Designing a nanobody against a Geoglobus acetivorans ferredoxin domain protein

Target, a 4Fe-4S ferredoxin iron-sulfur binding domain protein: MTSERYLMVFPELCTGCRECEIACSLKHDGVVGYQKSRIRIIRDVFEGMEIPVVCMQCIDAPCMNSCRVEAIYVDERGAKIIDYERCIGCRRCIVVCPLGANFLNPETGKPIKCDLCGGDPVCAEFCSTGAIRYLSPEEINSEELRLASRNYIKALIEREM

Starting nanobody: QVQLVESGGGLVQAGGSLRLSCAASGYTDGITPVGWFRQAPGKEREGVAAMSVYKGATLYADSVKGRFTISRDKGKNTVYLQMDSLKPEDTATYYCAAHDRDLLLEEFLQWGQGTQVTVSS

Residues are numbered sequentially along each chain, not by an antibody scheme. All structures here were modeled, and every effect on binding is a prediction drawn from them, not a measurement.

The site combined the target's hydrophobic Ile22, Leu26, Val32 and Phe126 with charged neighbors such as Arg18, Glu19 and Lys27. In the binder's CDR2 loop, Ala50, Ser52, Ala57 and Leu59 gathered around target Phe126. From CDR3, His99, Phe108 and Leu109 met target Ile22, Tyr34 and Val32, respectively. Framework Phe37 lay against target Leu26 and Val32, while framework Gly47 shared a backbone hydrogen bond with target Gly30. Each mutant was compared with the reference, the best design up to that point.

1. Changing valine 53 to leucine and leucine 59 to glycine was predicted to be very harmful. Val53 had contacted target Glu19, and Leu59 had spanned target Ala23, Leu26, Lys27 and Phe126. The mutant could not be placed reliably on the target. Glycine plausibly left that patch uncovered, although the replacements were not tested separately.

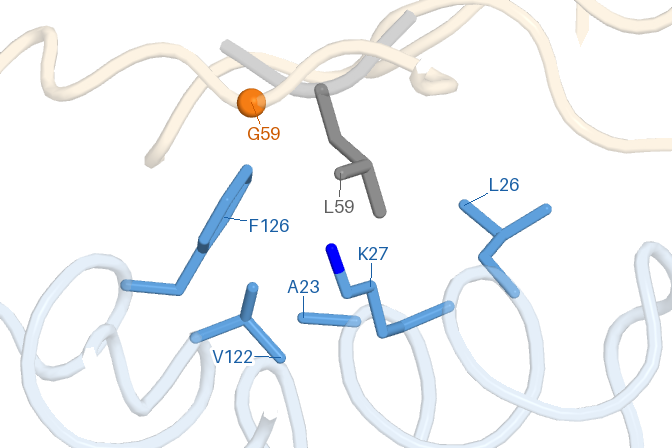
Leucine 59 to glycine near target Leu26, Lys27 and Phe126, with the old side chain gray, the new residue orange and target residues blue. Throughout, dashed lines are the polar contacts of just the one model drawn; some don't hold up in repeat predictions, and the text doesn't count them.

2. A mutant combining tyrosine 54 to glutamine, lysine 55 to tyrosine, alanine 57 to valine and phenylalanine 108 to methionine was predicted to bind far more weakly. No dependable complex emerged. Lys55 had hydrogen-bonded to the backbone of target Ala124 and Cys127, a role tyrosine may fill poorly. Valine may also have been too bulky where Ala57 met target Glu125 and Phe126.

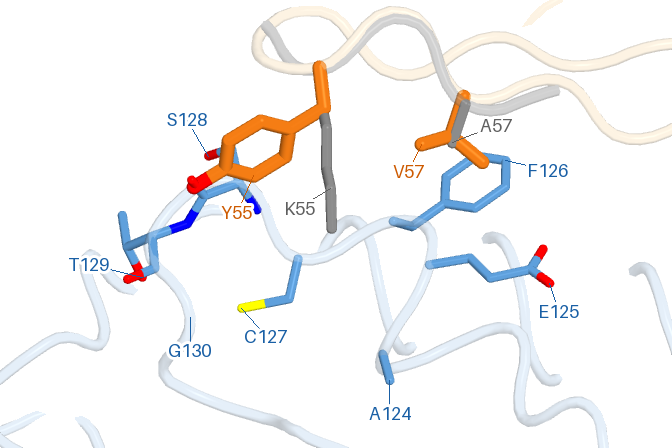
Lysine 55 to tyrosine and alanine 57 to valine, laid onto the earlier pose beside target Ala124 through Gly130.

3. With histidine 99 to lysine and phenylalanine 108 to leucine, predicted affinity was higher, and this mutant became the reference. Lys99 kept the contact with target Ile22, reached Glu19 and hydrogen-bonded to the backbone of Cys17. Leu108 exchanged target Tyr34 for Arg18, Glu21, Ile22, Val32 and Gly33. A flexible cation near an acid and a better-seated hydrophobic side chain could each have contributed.

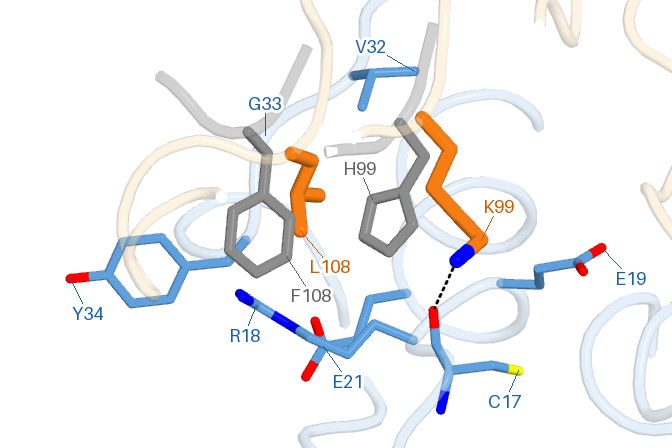
Histidine 99 to lysine and phenylalanine 108 to leucine, with target Cys17, Glu19, Val32 and Tyr34.

4. Alanine 57 to glycine, paired with leucine 103 to tyrosine, was predicted to bind worse. In CDR3, Tyr103 hydrogen-bonded to target Arg18 and Arg43, where leucine had only grazed Arg18. Gly57, however, gave up most of the packing against target Glu125 and Phe126. The lost methyl group and a looser CDR2 may have outweighed the new bonds.

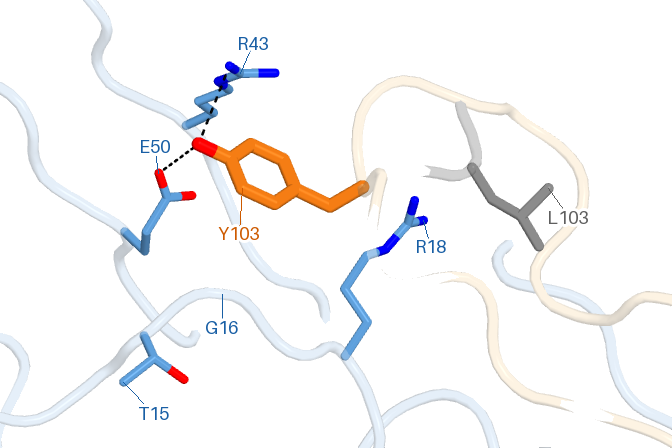
Leucine 103 to tyrosine near target Arg18 and Arg43, with the old binder laid onto the new pose.

5. Predicted affinity was much lower after changing threonine 58 to valine and leucine 109 to isoleucine. Binder position 58 still skimmed target Phe126, and position 109 still rested on target Val32. The contacts did not explain so large a loss.

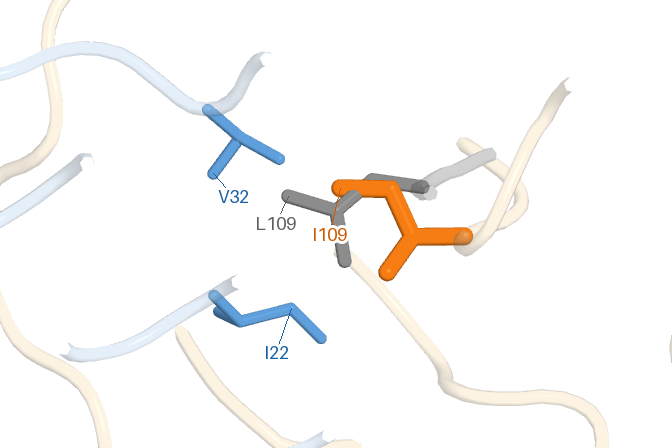
Leucine 109 to isoleucine beside target Ile22 and Val32.

6. The mutant carrying tyrosine 54 to leucine, alanine 57 to proline, leucine 105 to isoleucine and leucine 109 to phenylalanine was expected to be a far weaker binder. Its placement was too uncertain to assign contacts. Proline may have distorted CDR2 beside target Glu125 and Phe126, or phenylalanine may have crowded target Val32.

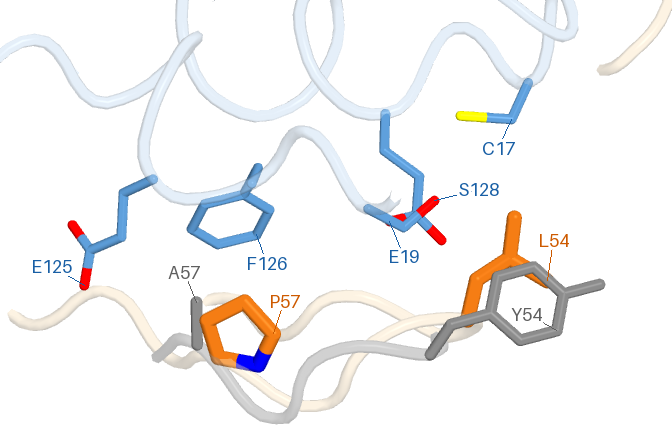
Alanine 57 to proline and tyrosine 54 to leucine, with target Glu19, Glu125, Phe126 and Ser128.

7. Together, alanine 50 to leucine, tyrosine 54 to phenylalanine, threonine 58 to asparagine and leucine 59 to glutamate were predicted to be harmful. Leu50 gained packing against target Ile22, Ala23, Leu26 and Phe126. Glu59 formed a salt bridge with target Lys27 but lost Ala23 and Phe126, suggesting that an ion pair was a poor exchange for leucine's nonpolar coverage.

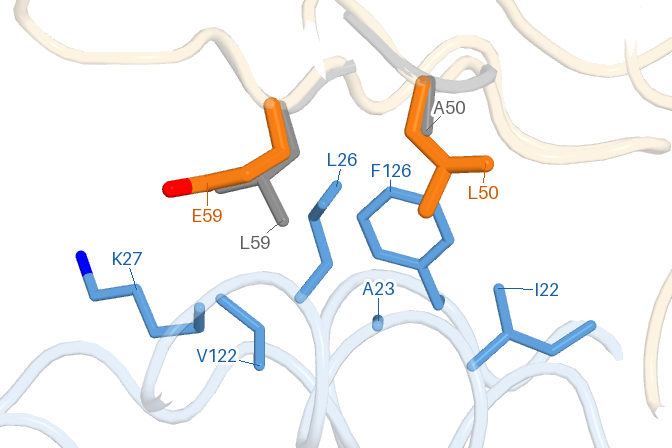
Leucine 59 to glutamate and alanine 50 to leucine, with target Ile22, Leu26, Lys27 and Phe126.

8. Changing serine 52 to arginine, leucine 104 to isoleucine, leucine 105 to methionine and leucine 108 to glutamine gave a mutant predicted to bind much worse. No reliable binding arrangement was found. Arginine may not have fitted serine's space beside target Phe126, and glutamine put a polar group where Leu108 had covered target Ile22 and Val32.

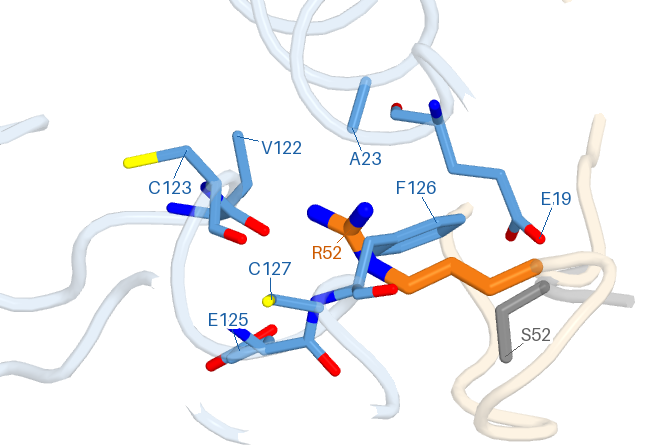
Serine 52 to arginine, laid onto the earlier pose near target Glu19, Ala23 and Phe126.

9. With proline 33 to leucine, leucine 104 to tyrosine and leucine 105 to arginine, the nanobody was predicted to bind more tightly and became the reference. In CDR1, Leu33 reached target Glu19, Ile22 and Phe126, where proline had made no lasting contact. Tyr104 lay against target Arg43 and hydrogen-bonded to target Glu50, and framework Glu44 gained a salt bridge with target Lys36. These additions apparently outweighed a loosened hold on target Arg18 at position 105 and the loss of Val53's contacts with target Glu19.

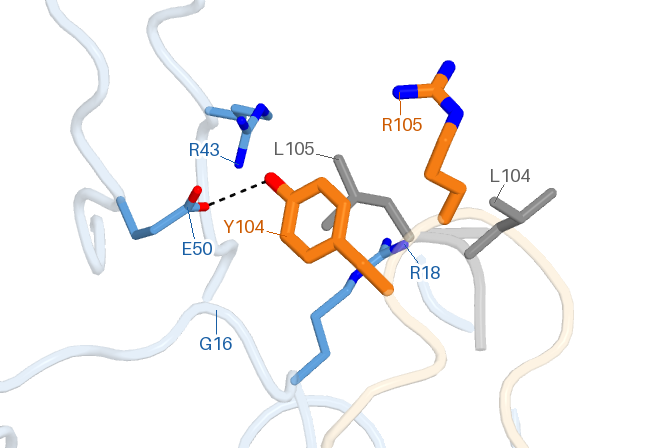
Leucine 104 to tyrosine and leucine 105 to arginine near target Arg18, Arg43 and Glu50, with the old binder laid onto the new pose.

10. Threonine 32 to glutamate, leucine 33 to glutamate, tyrosine 104 to phenylalanine and glutamate 106 to arginine left predicted affinity far lower. The model gave no trustworthy complex. Binder Thr32 had hydrogen-bonded to target Glu19 and Leu33 had lain against it, so the new carboxylates were probably repelled. Phe104 also lacked the hydroxyl for bonding to target Glu50.

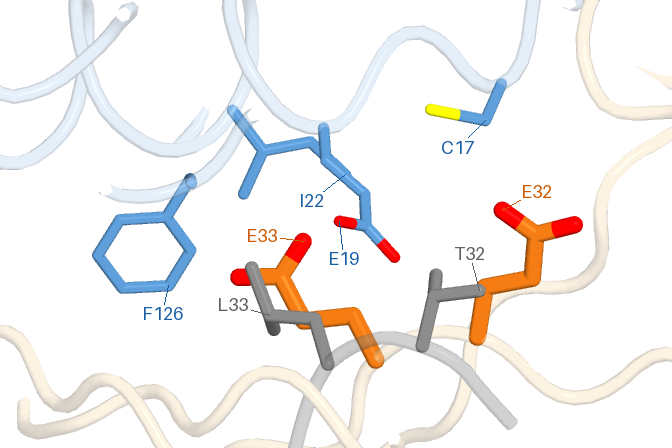
Threonine 32 to glutamate and leucine 33 to glutamate, with target Glu19, Ile22 and Phe126.

11. A much weaker binder was expected from leucine 33 to histidine, serine 52 to glutamine and glutamate 106 to aspartate. Its position on the target remained unresolved. Leu33 and Ser52 had both touched target Phe126, and a more polar histidine or a longer glutamine may have spoiled the fit around that ring.

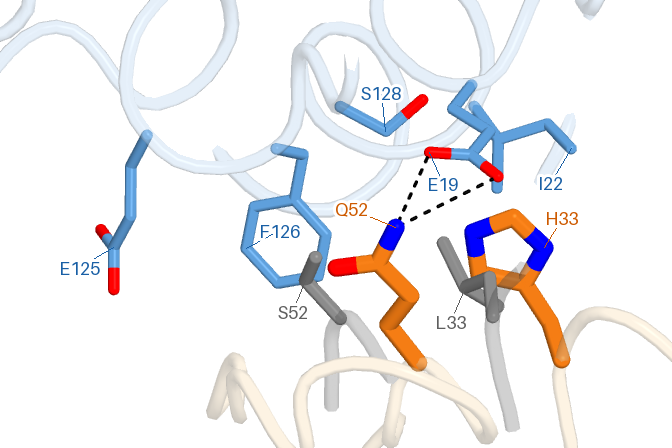
Leucine 33 to histidine and serine 52 to glutamine, with target Glu19, Ile22 and Phe126.

12. The combination of threonine 32 to lysine, serine 52 to isoleucine, threonine 58 to methionine and leucine 59 to tryptophan was predicted to bind far worse. Lys32 formed a salt bridge with target Glu19, and Ile52 met target Ala23 and Phe126, but Trp59 retained only target Leu26. Binder Ala50, Lys55 and Ala57 also lost contacts, suggesting that the added bulk displaced CDR2.

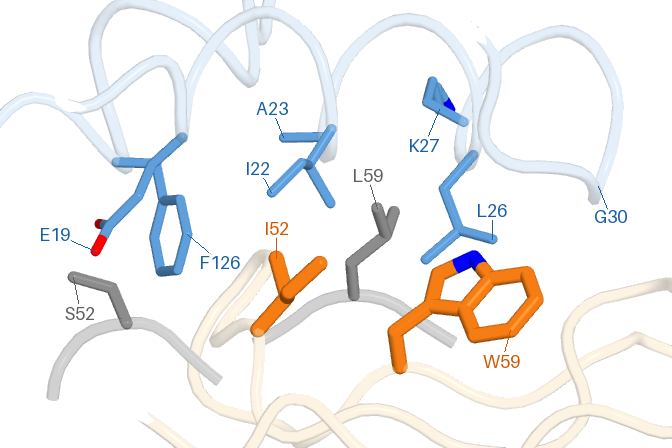
Leucine 59 to tryptophan and serine 52 to isoleucine, with target Ala23, Leu26 and Phe126.

13. Threonine 32 to histidine, serine 52 to asparagine, tyrosine 54 to lysine and arginine 101 to proline were jointly predicted to be helpful and passed into the reference. His32 hydrogen-bonded to target Ser128 in place of Glu19. Asn52 stayed against target Phe126 while adding hydrogen bonds to its backbone and to Ser128. Lys54 and Pro101 made little or no contact, so the new bonds were the likeliest explanation, though no replacement was isolated.

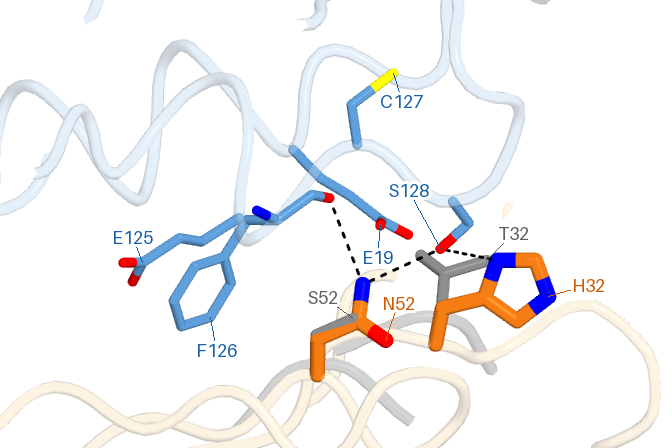
Serine 52 to asparagine and threonine 32 to histidine, with target Glu19, Phe126 and Ser128.

14. Predicted affinity was lower with lysine 54 to leucine, lysine 55 to aspartate, threonine 58 to tyrosine and leucine 108 to valine. Asp55 lost the bonds to the backbone of target Ala124 and Cys127, consistent with a carboxylate's inability to donate them, and binder Asn52 lost its hydrogen bonds too. Neither the shorter Val108 nor its neighbor Leu109 stayed packed against target Val32.

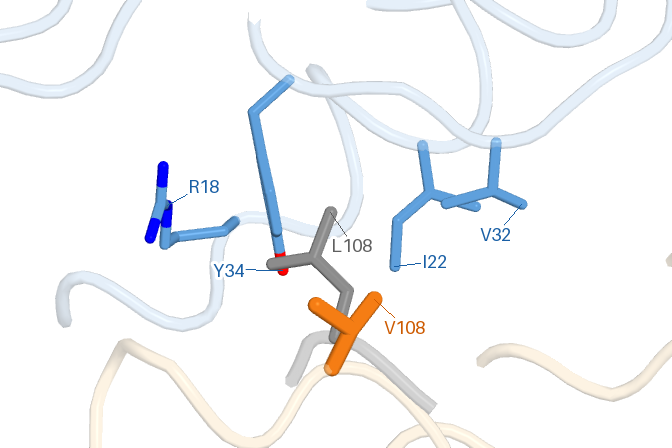
Leucine 108 to valine, with target Ile22, Val32 and Tyr34.

15. The mutant with lysine 99 to phenylalanine and leucine 109 to glutamate was predicted to bind more weakly. Phe99 touched target Ile22 and Val32 but lost the bond to Cys17. Glu109 came away from target Ile22 and Val32, probably because a charge suited that nonpolar surface poorly. Binder His32 also let go of target Ser128.

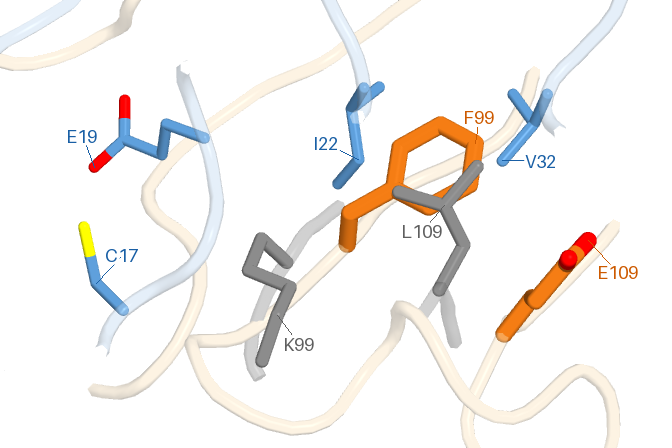
Lysine 99 to phenylalanine and leucine 109 to glutamate, with target Cys17, Ile22 and Val32.

16. Changing asparagine 52 to serine and lysine 99 to asparagine was predicted to be harmless but no real gain, so the reference stood. Hydrogen bonds to target Cys17, Phe126 and Ser128 disappeared, while Ser52 bonded to target Glu19 and Leu103 settled against target Gly16 and Arg18. The new contacts may have compensated for the old.

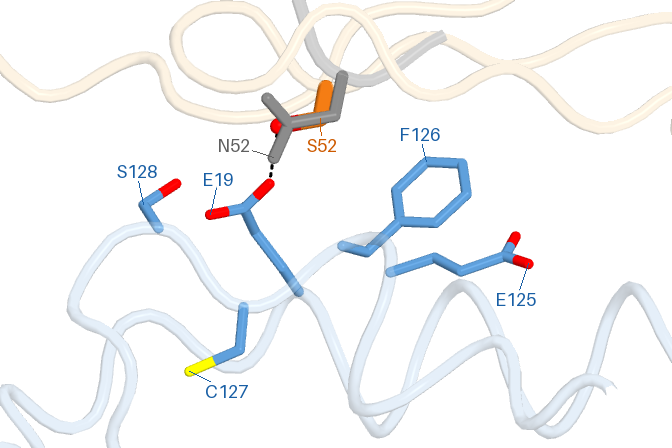
Asparagine 52 to serine, with target Glu19, Phe126 and Ser128.

The best design was mutant 13, which was predicted to bind far more tightly than the starting nanobody. It had accumulated His32, Leu33, Asn52, Lys54, Lys99, Pro101, Tyr104, Arg105 and Leu108.

Final nanobody: QVQLVESGGGLVQAGGSLRLSCAASGYTDGIHLVGWFRQAPGKEREGVAAMNVKKGATLYADSVKGRFTISRDKGKNTVYLQMDSLKPEDTATYYCAAKDPDLYREELLQWGQGTQVTVSS

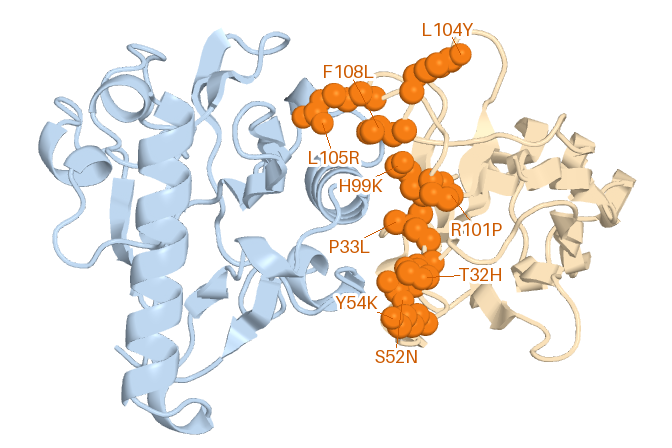
The final complex, with the target pale blue, the binder pale orange and side chains that differ from the start as orange spheres.

Overall, the predictions favored close nonpolar coverage of target Ile22, Leu26, Val32 and Phe126. The binder supplied it with leucines at 33, 59, 108 and 109, framework Phe37, and small alanines at 50 and 57. Around this core they favored hydrogen-bonding side chains: Lys55 for the backbone of target Ala124 and Cys127, His32 for target Ser128, and a compact polar residue at 52. Lys99 suited target Cys17 and Glu19, although asparagine served about equally when paired with Ser52.

Because the replacements came in groups, what to avoid remains an inference. The predictions disfavored mutants with acids at binder positions 32, 33, 55, 59 or 109, larger side chains than asparagine at 52, or any tested departure from Ala57, Thr58, Leu59 or Leu109. New salt bridges and hydrogen bonds did not rescue mutants that gave up the packing of Ala57 or Leu59 against target Phe126.